Side-chain choices for a minibinder against a peptidyl-prolyl isomerase

This site posed a mixed chemical problem: a binder had to cover exposed hydrophobic side chains without stranding the charges and backbone polar groups between them. The target was a peptidyl-prolyl cis-trans isomerase from Pseudomonadota, and the binder was a helical miniprotein of 63 residues. All structures and binding outcomes here were computed, not measured.

Target sequence: MAKAESGQKVRVHYSGKLDDGTEFDSSASDGPMELTIGEGDALPAFEQALIGMAPGDTKTVHVPAAEAHGVHFPDMIRTVDRSAIPGSDDLTVGTRISATLMGGVRAYLRILDISDDKVTVDLNHPLAGKDLTYEITLVEFA

Starting binder: RDLLAEYMQSRQFKDFEALFKEEERDEIHRAYRLYLESGGKSEEAFRRTVDLIVENTIKHIFQ

Predicted structure:
Amino acid sequence: MAKAESGQKVRVHYSGKLDDGTEFDSSASDGPMELTIGEGDALPAFEQALIGMAPGDTKTVHVPAAEAHGVHFPDMIRTVDRSAIPGSDDLTVGTRISATLMGGVRAYLRILDISDDKVTVDLNHPLAGKDLTYEITLVEFA
Amino acid sequence: RDLLAEYMQSRQFKDFEALFKEEERDEIHRAYRLYLESGGKSEEAFRRTVDLIVENTIKHIFQ
Repeated sequence: MAKAESGQKVRVHYSGKLDDGTEFDSSASDGPMELTIGEGDALPAFEQALIGMAPGDTKTVHVPAAEAHGVHFPDMIRTVDRSAIPGSDDLTVGTRISATLMGGVRAYLRILDISDDKVTVDLNHPLAGKDLTYEITLVEFA
Repeated sequence: RDLLAEYMQSRQFKDFEALFKEEERDEIHRAYRLYLESGGKSEEAFRRTVDLIVENTIKHIFQ
């Protein structure tokens, strides 16, 4: 029985939920995700869970916040003058802002509040401070 | 629990840091080193480190 090992390319289905049951991500719409185990394409705990799985196996993985997107650091919430944010007239509260770097790396922040002359931003990851639970199914070796 | 230290090691910060110029990264790490050398007790170094991260992140995200 072939089982997944580090370095292998696999196709997986997954769903990710917060403690309150809110689903924050899943493979349902786009079909199975391809990844090579050990390349850092997913959280370490997610990739580690794949080790030893055979096609058709499902695992539930709990990832504490400290091993996911980190502890929420309140000093990274800052209120700045609206003049420091070009294009702030087009922003809305709750907007997630991302920048794509060369090579596809994405950086995230959120807008928490907008007033006439101030904007409050949160430079934590949107899932910072949240425990994550993944259900992972190994579909096949790729 | 040292939240600044944890933030500085996070993937979130490393992704932001990739946006910065080398000079900007050097300035942040210099302020952070002073914070570490104080045993985490220098409020000035703490504030400087946080301020530089926020200022440089906003500069590069919204430009």

In the starting model, binder helix 1 lay against the target loop around F73, helix 2 reached target residues around A107, and helix 4 ran from target D75 to a hydrophobic patch at I85, I97 and L109. Each mutant was made from, and compared with, the best design up to that point, called the parent sequence.

Mutant 1. In silico, the affinity of the L4→F, R11→Q mutant improved over the parent sequence. F4 rested on target F73 as leucine had, while Q11 grazed target L43, P44, A68 and H69, where arginine had found no lasting partner. Binder Q12 traded hydrogen bonds to the backbone of target Y108 and L123 for bonds to that of H69. This may have seated helix 2 better, though neither edit was tested alone. Both were carried forward.

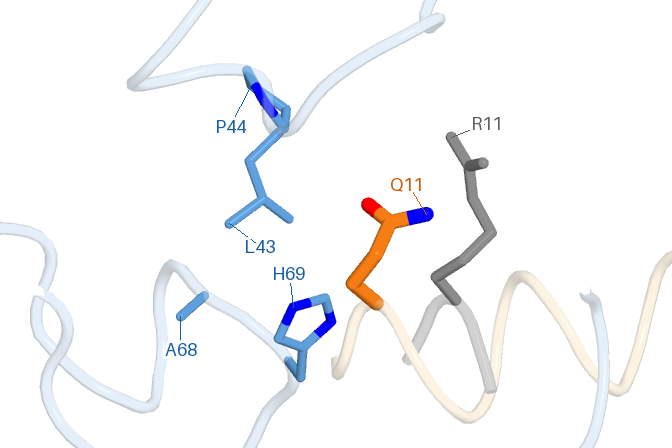
R11→Q is shown with the old side chain in gray, the new one in orange, and target L43, P44, A68 and H69 in blue. Here and below, any dashes link polar atoms that lie close in one sampled model; the text counts only contacts that most of the models share.

Mutant 2. The binder bearing Y7→D and D15→Y was predicted to engage the target far less tightly than the parent sequence. Y7 had covered target F73 and M76, and the short, charged aspartate held neither. Y15 gained packing and a hydrogen bond at target Y108 but gave up the salt bridge to R106. The new contacts apparently could not repay those losses, and the mutant was dropped.

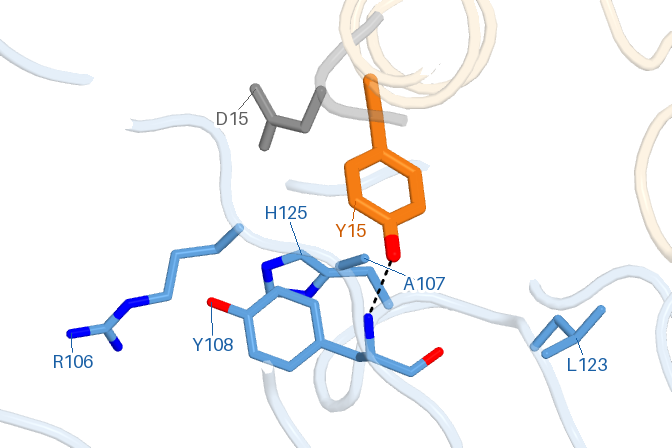
D15→Y is shown with target R106, A107 and Y108.

Mutant 3. With I53→G and V54→D, the design looked like a far worse binder than the parent sequence in the predictions. Both original helix 4 residues had touched target M76, and V54 also met R78 and L123. The mutant could not be placed reliably, so its contacts were unknown. Glycine plausibly weakened the helix, while aspartate would have been costly to bury.

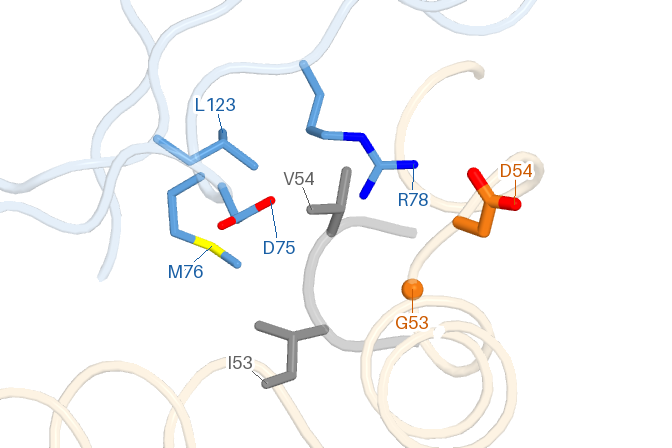
V54→D and I53→G are overlaid on the parent sequence's pose, beside target D75, M76, R78 and L123.

Mutant 4. For Y7→D with F46→H, computed affinity was far lower than for the parent sequence. Both original rings had leaned on target F73, one from helix 1 and one from helix 4. No trustworthy binding geometry emerged. A second large loss involving D7 cast suspicion on that edit, without clearing the histidine.

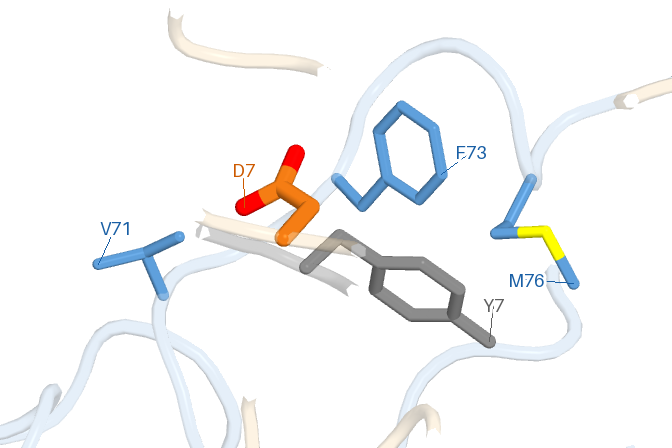
Y7→D is shown with target V71, F73 and M76.

Mutant 5. Carrying E6→Y and I58→K, the modelled complex appeared far less stable than that of the parent sequence. Position 6 kept its contact with target V71, but position 58 in helix 4 moved from target L123 to V80, and binder D15 lost its salt bridge to target R106. Placing a lysine charge among aliphatic side chains was a likely cost.

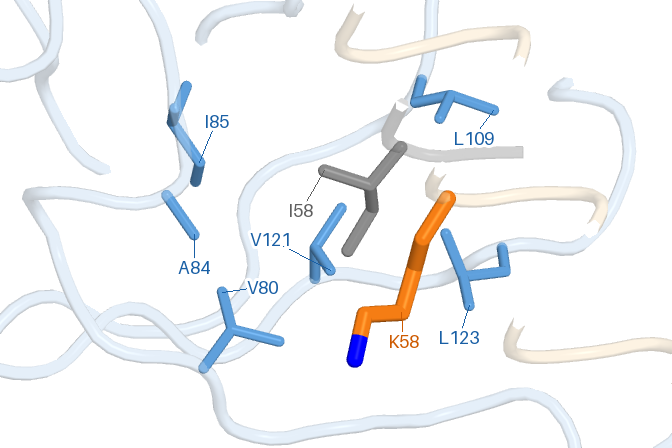
I58→K is shown with target V80, I85, L109 and L123.

Mutant 6. The takeaway for Q12→M with I61→V was that predicted binding deteriorated relative to the parent sequence. Q12 had hydrogen-bonded to the backbone of target H69, V71 and H125, whereas methionine, lacking the side-chain amide, merely lay against N124 and H125. Near the end of helix 4, the smaller V61 kept target I97 but lost A107 and L109. Either loss could have mattered.

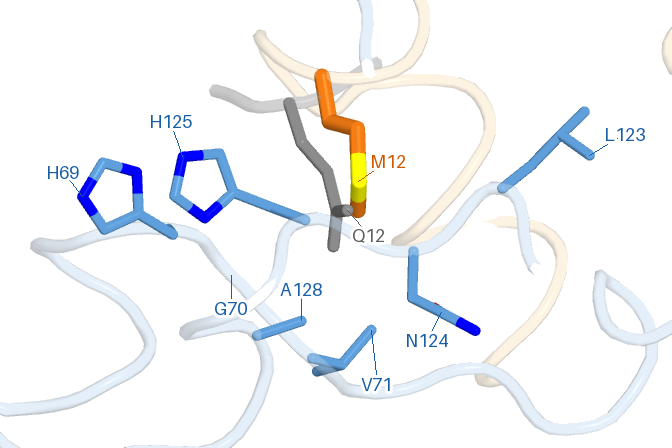
Q12→M is shown with target H69, V71, N124 and H125.

Mutant 7. In silico, the affinity of the F4→Y, R47→K mutant declined sharply relative to the parent sequence. Y4 no longer held target F73, and K47 kept a positive charge near target R78, only brushing it. Binder Q12 also lost its main-chain pairing with target H69. The added hydroxyl may have unsettled helix 1, but the contacts did not fully explain so large an effect.

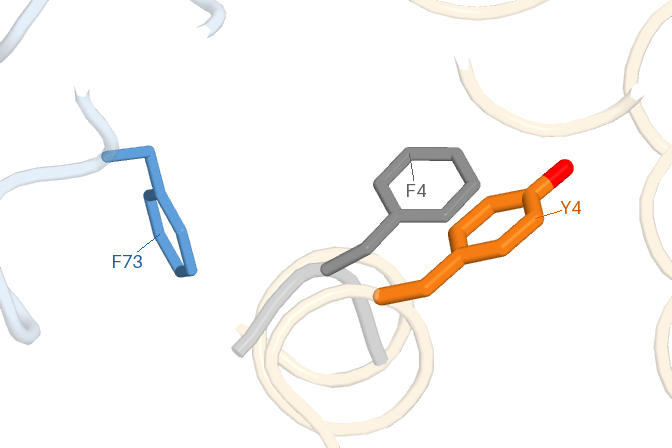
F4→Y is shown with target F73.

Mutant 8. The binder bearing F16→N and F46→K was predicted to engage the target more tightly than the parent sequence. In helix 2, F16 had rested against target R106, A107 and L123, while N16 hydrogen-bonded to the R106 backbone. In helix 4, F46 had touched target F73 and D75, while K46 formed a salt bridge with D75. Polar partners probably suited these groups better than phenyl rings, though the credit could not be divided. Both edits joined the parent sequence.

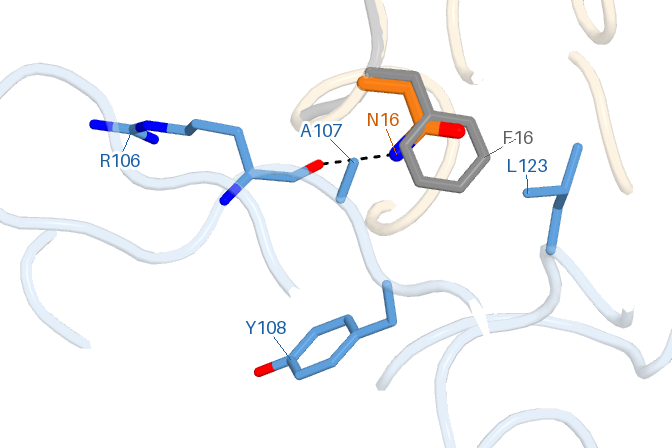
F16→N is shown with target R106, A107, Y108 and L123.

Mutant 9. With Y7→E and T57→V, the modelled design looked like a far worse binder than the new parent sequence. Y7 had covered target F73 and M76, and T57 had touched target L123, but the mutant's placement was too uncertain to assign contacts. Like aspartate, glutamate at position 7 probably made a poor partner for that hydrophobic surface.

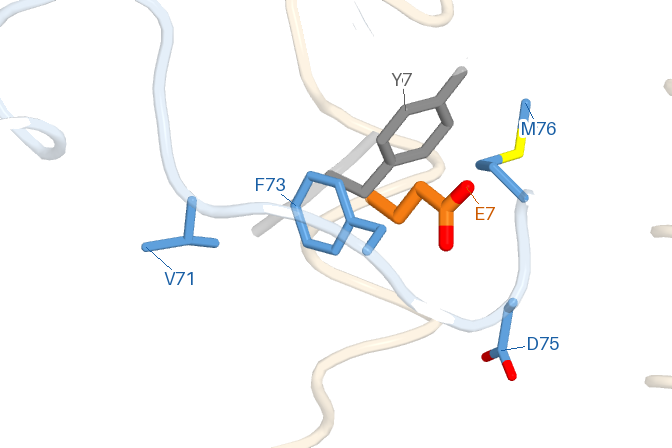
Y7→E is shown with target V71, F73, D75 and M76.

Mutant 10. For Q12→I with I61→H, computed affinity fell far below that of the parent sequence. I12 touched target H125 but made none of glutamine's hydrogen bonds. H61 kept isoleucine's neighbours and added target S98 and Y108, although a polar ring may have fitted that greasy patch poorly. Binder N16 also shifted its hydrogen bonding from target R106 to Y108.

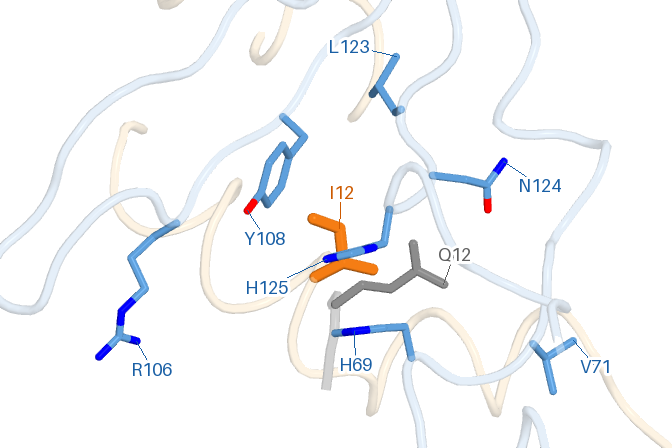
Q12→I is shown with target H69, V71 and H125.

Mutant 11. Carrying F4→L and F20→L, the modelled complex appeared about as stable as that of the parent sequence. Leucine at position 4 still met target F73, and position 20, in a binder loop, had no persistent target contact either way. An aromatic ring thus seemed optional at position 4. The parent sequence stayed unchanged.

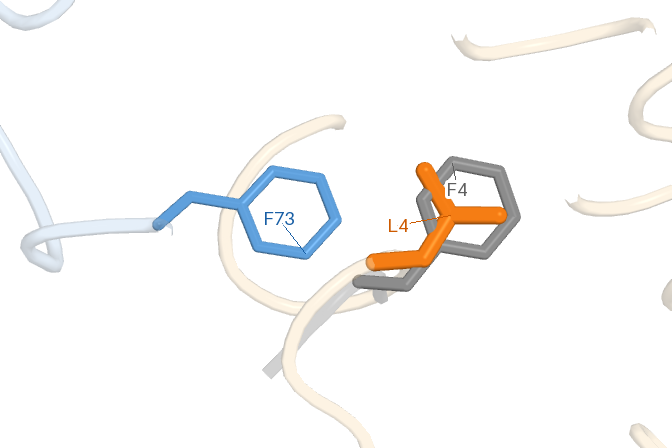
F4→L is shown with target F73.

Mutant 12. The takeaway for Q12→R with I58→M was that predicted binding deteriorated greatly from the parent sequence. R12 hydrogen-bonded to the backbone of target R106 instead of H69, V71 and H125. M58 left target L123 for V80 and I85. Both longer side chains found new partners, apparently poorer ones than those they abandoned.

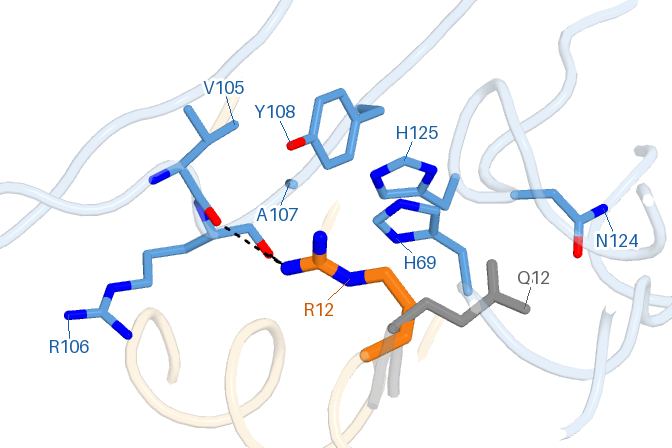
Q12→R is shown with target H69, R106 and H125.

Mutant 13. In silico, the affinity of the Q11→H, Q12→A mutant declined relative to the parent sequence. Both glutamines had lain against target H69. H11 made no lasting contact, and A12 only skimmed that residue, with the hydrogen bonds of position 12 gone. This likely loosened the hold of helix 2 on the target loops.

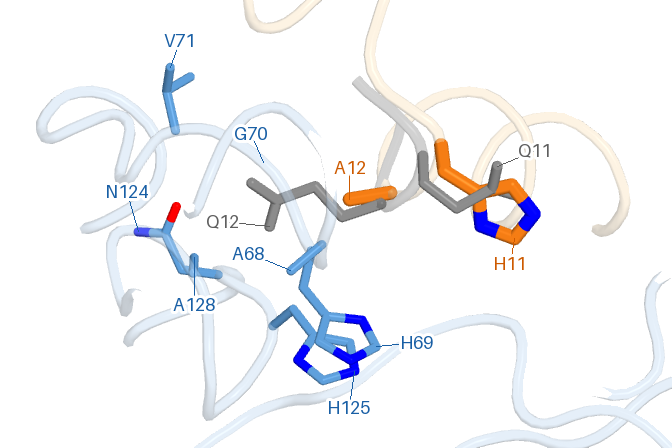
Q12→A and Q11→H are shown with target H69, V71 and H125.

Mutant 14. The binder bearing E6→I and I61→Q was expected to engage the target far less tightly than the parent sequence. Position 6 switched from target V71 to F73, which binder F4 stopped touching. Q61 gained a hydrogen bond to the backbone of target A107 but lost L109. That bond seemingly did not offset disturbed hydrophobic packing at both ends of the interface.

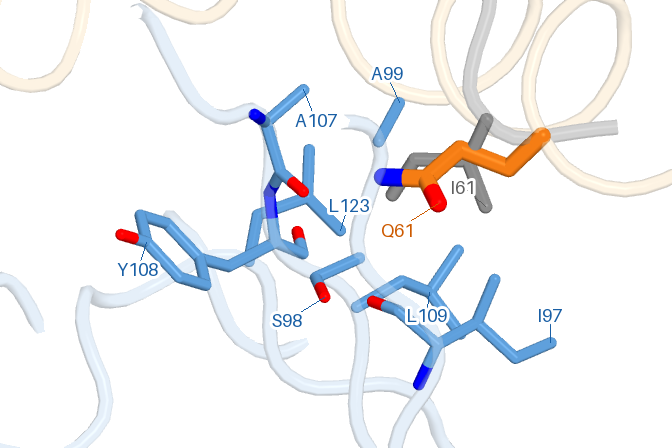
I61→Q is shown with target I97, A107 and L109.

Mutant 15. With L19→D and I61→W, the design looked like a worse binder than the parent sequence in the predictions. D19 lost leucine's contacts with target L101 and R106, and binder D15 lost its salt bridge, suggesting that helix 2 had loosened. W61 retained only target L109, perhaps because the indole was too bulky to settle against I97 and A107.

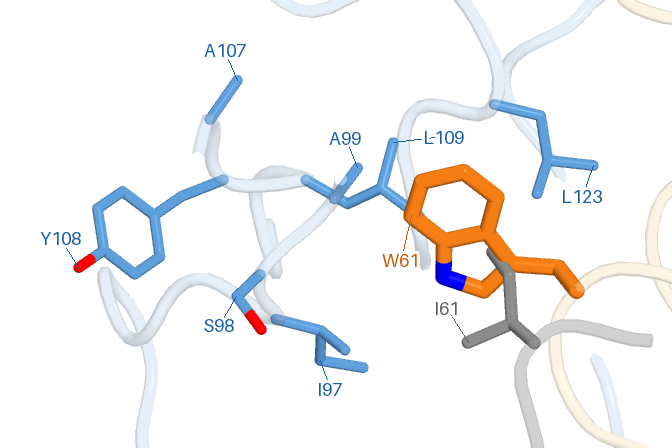
I61→W is shown with target I97, A107 and L109.

Mutant 16. For E6→Y with F62→L, computed affinity was lower than for the parent sequence. Y6 still touched target V71. F62 had spanned target I85, P86, I97 and L109, but leucine reached only I85, probably leaving that patch underfilled. The salt bridge between binder K46 and target D75 also disappeared.

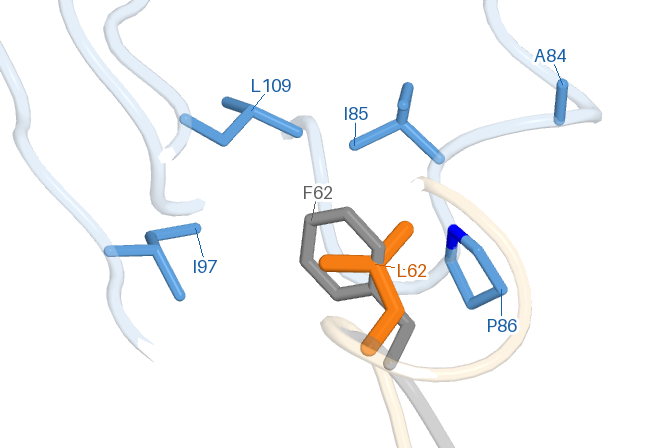
F62→L is shown with target I85, P86, I97 and L109.

Mutant 17. Carrying D51→S and I58→Y, the modelled complex appeared far less stable than that of the parent sequence. S51 replaced a salt bridge to target R78 with a hydrogen bond. Y58 left target L123 for I85, P86, L91 and L109. The binder shifted, and its L3 and F4 came off target F73, so accommodating the larger ring may have cost helix 1 its seat.

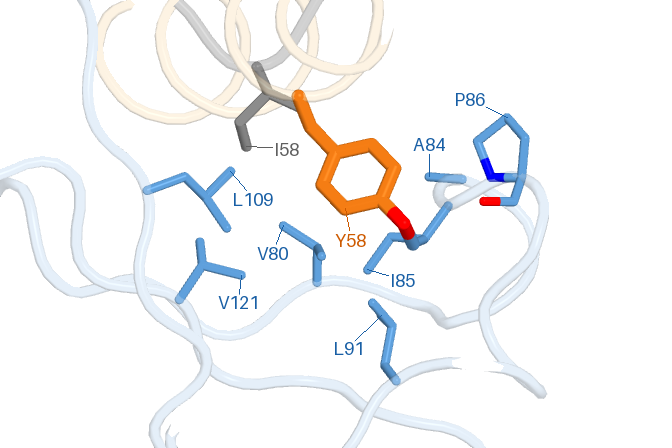
I58→Y is shown with target I85, P86, L91 and L109.

The best design overall was mutant 8, which carried L4→F, R11→Q, F16→N and F46→K. It was predicted to bind far better than the starting design, and its interface was modelled with confidence.

Final binder: RDLFAEYMQSQQFKDNEALFKEEERDEIHRAYRLYLESGGKSEEAKRRTVDLIVENTIKHIFQ

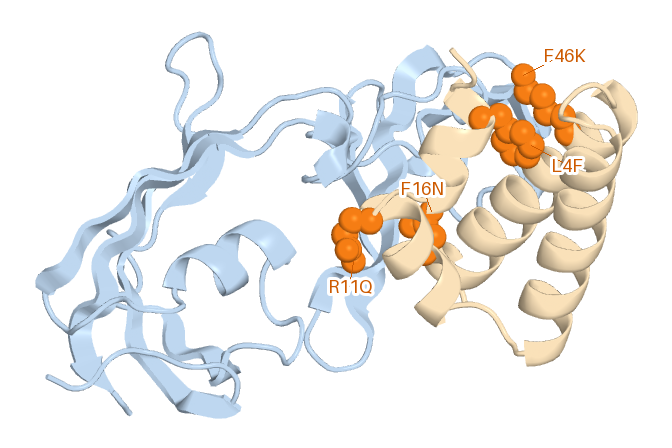
The final complex is shown with the target in pale blue, the binder in pale orange, and side chains that differ from the start as orange spheres.

Because edits always came in pairs, the preferences of single positions remained inferences. The predictions favored hydrophobic cover at both ends of the site. In helix 1, that meant Y7 over target F73 and M76, supported by L3 and either phenylalanine or leucine at position 4. In helix 4, it meant compact aliphatic I53, V54 and I58 across target M76 and L123, then I61 and the broad ring of F62 on the patch around target I97 and L109.

Elsewhere, the predictions favored matched polar partners: binder Q12 for the backbone of target H69, V71 and H125, binder N16 for the backbone of target R106, and salt bridges from binder D15, K46 and D51 to target R106, D75 and R78, respectively. They disfavored designs with acids at binder positions 7, 19 or 54, a smaller side chain at 62, or any tested replacement of Q12, I58 or I61, even when the replacement found new contacts.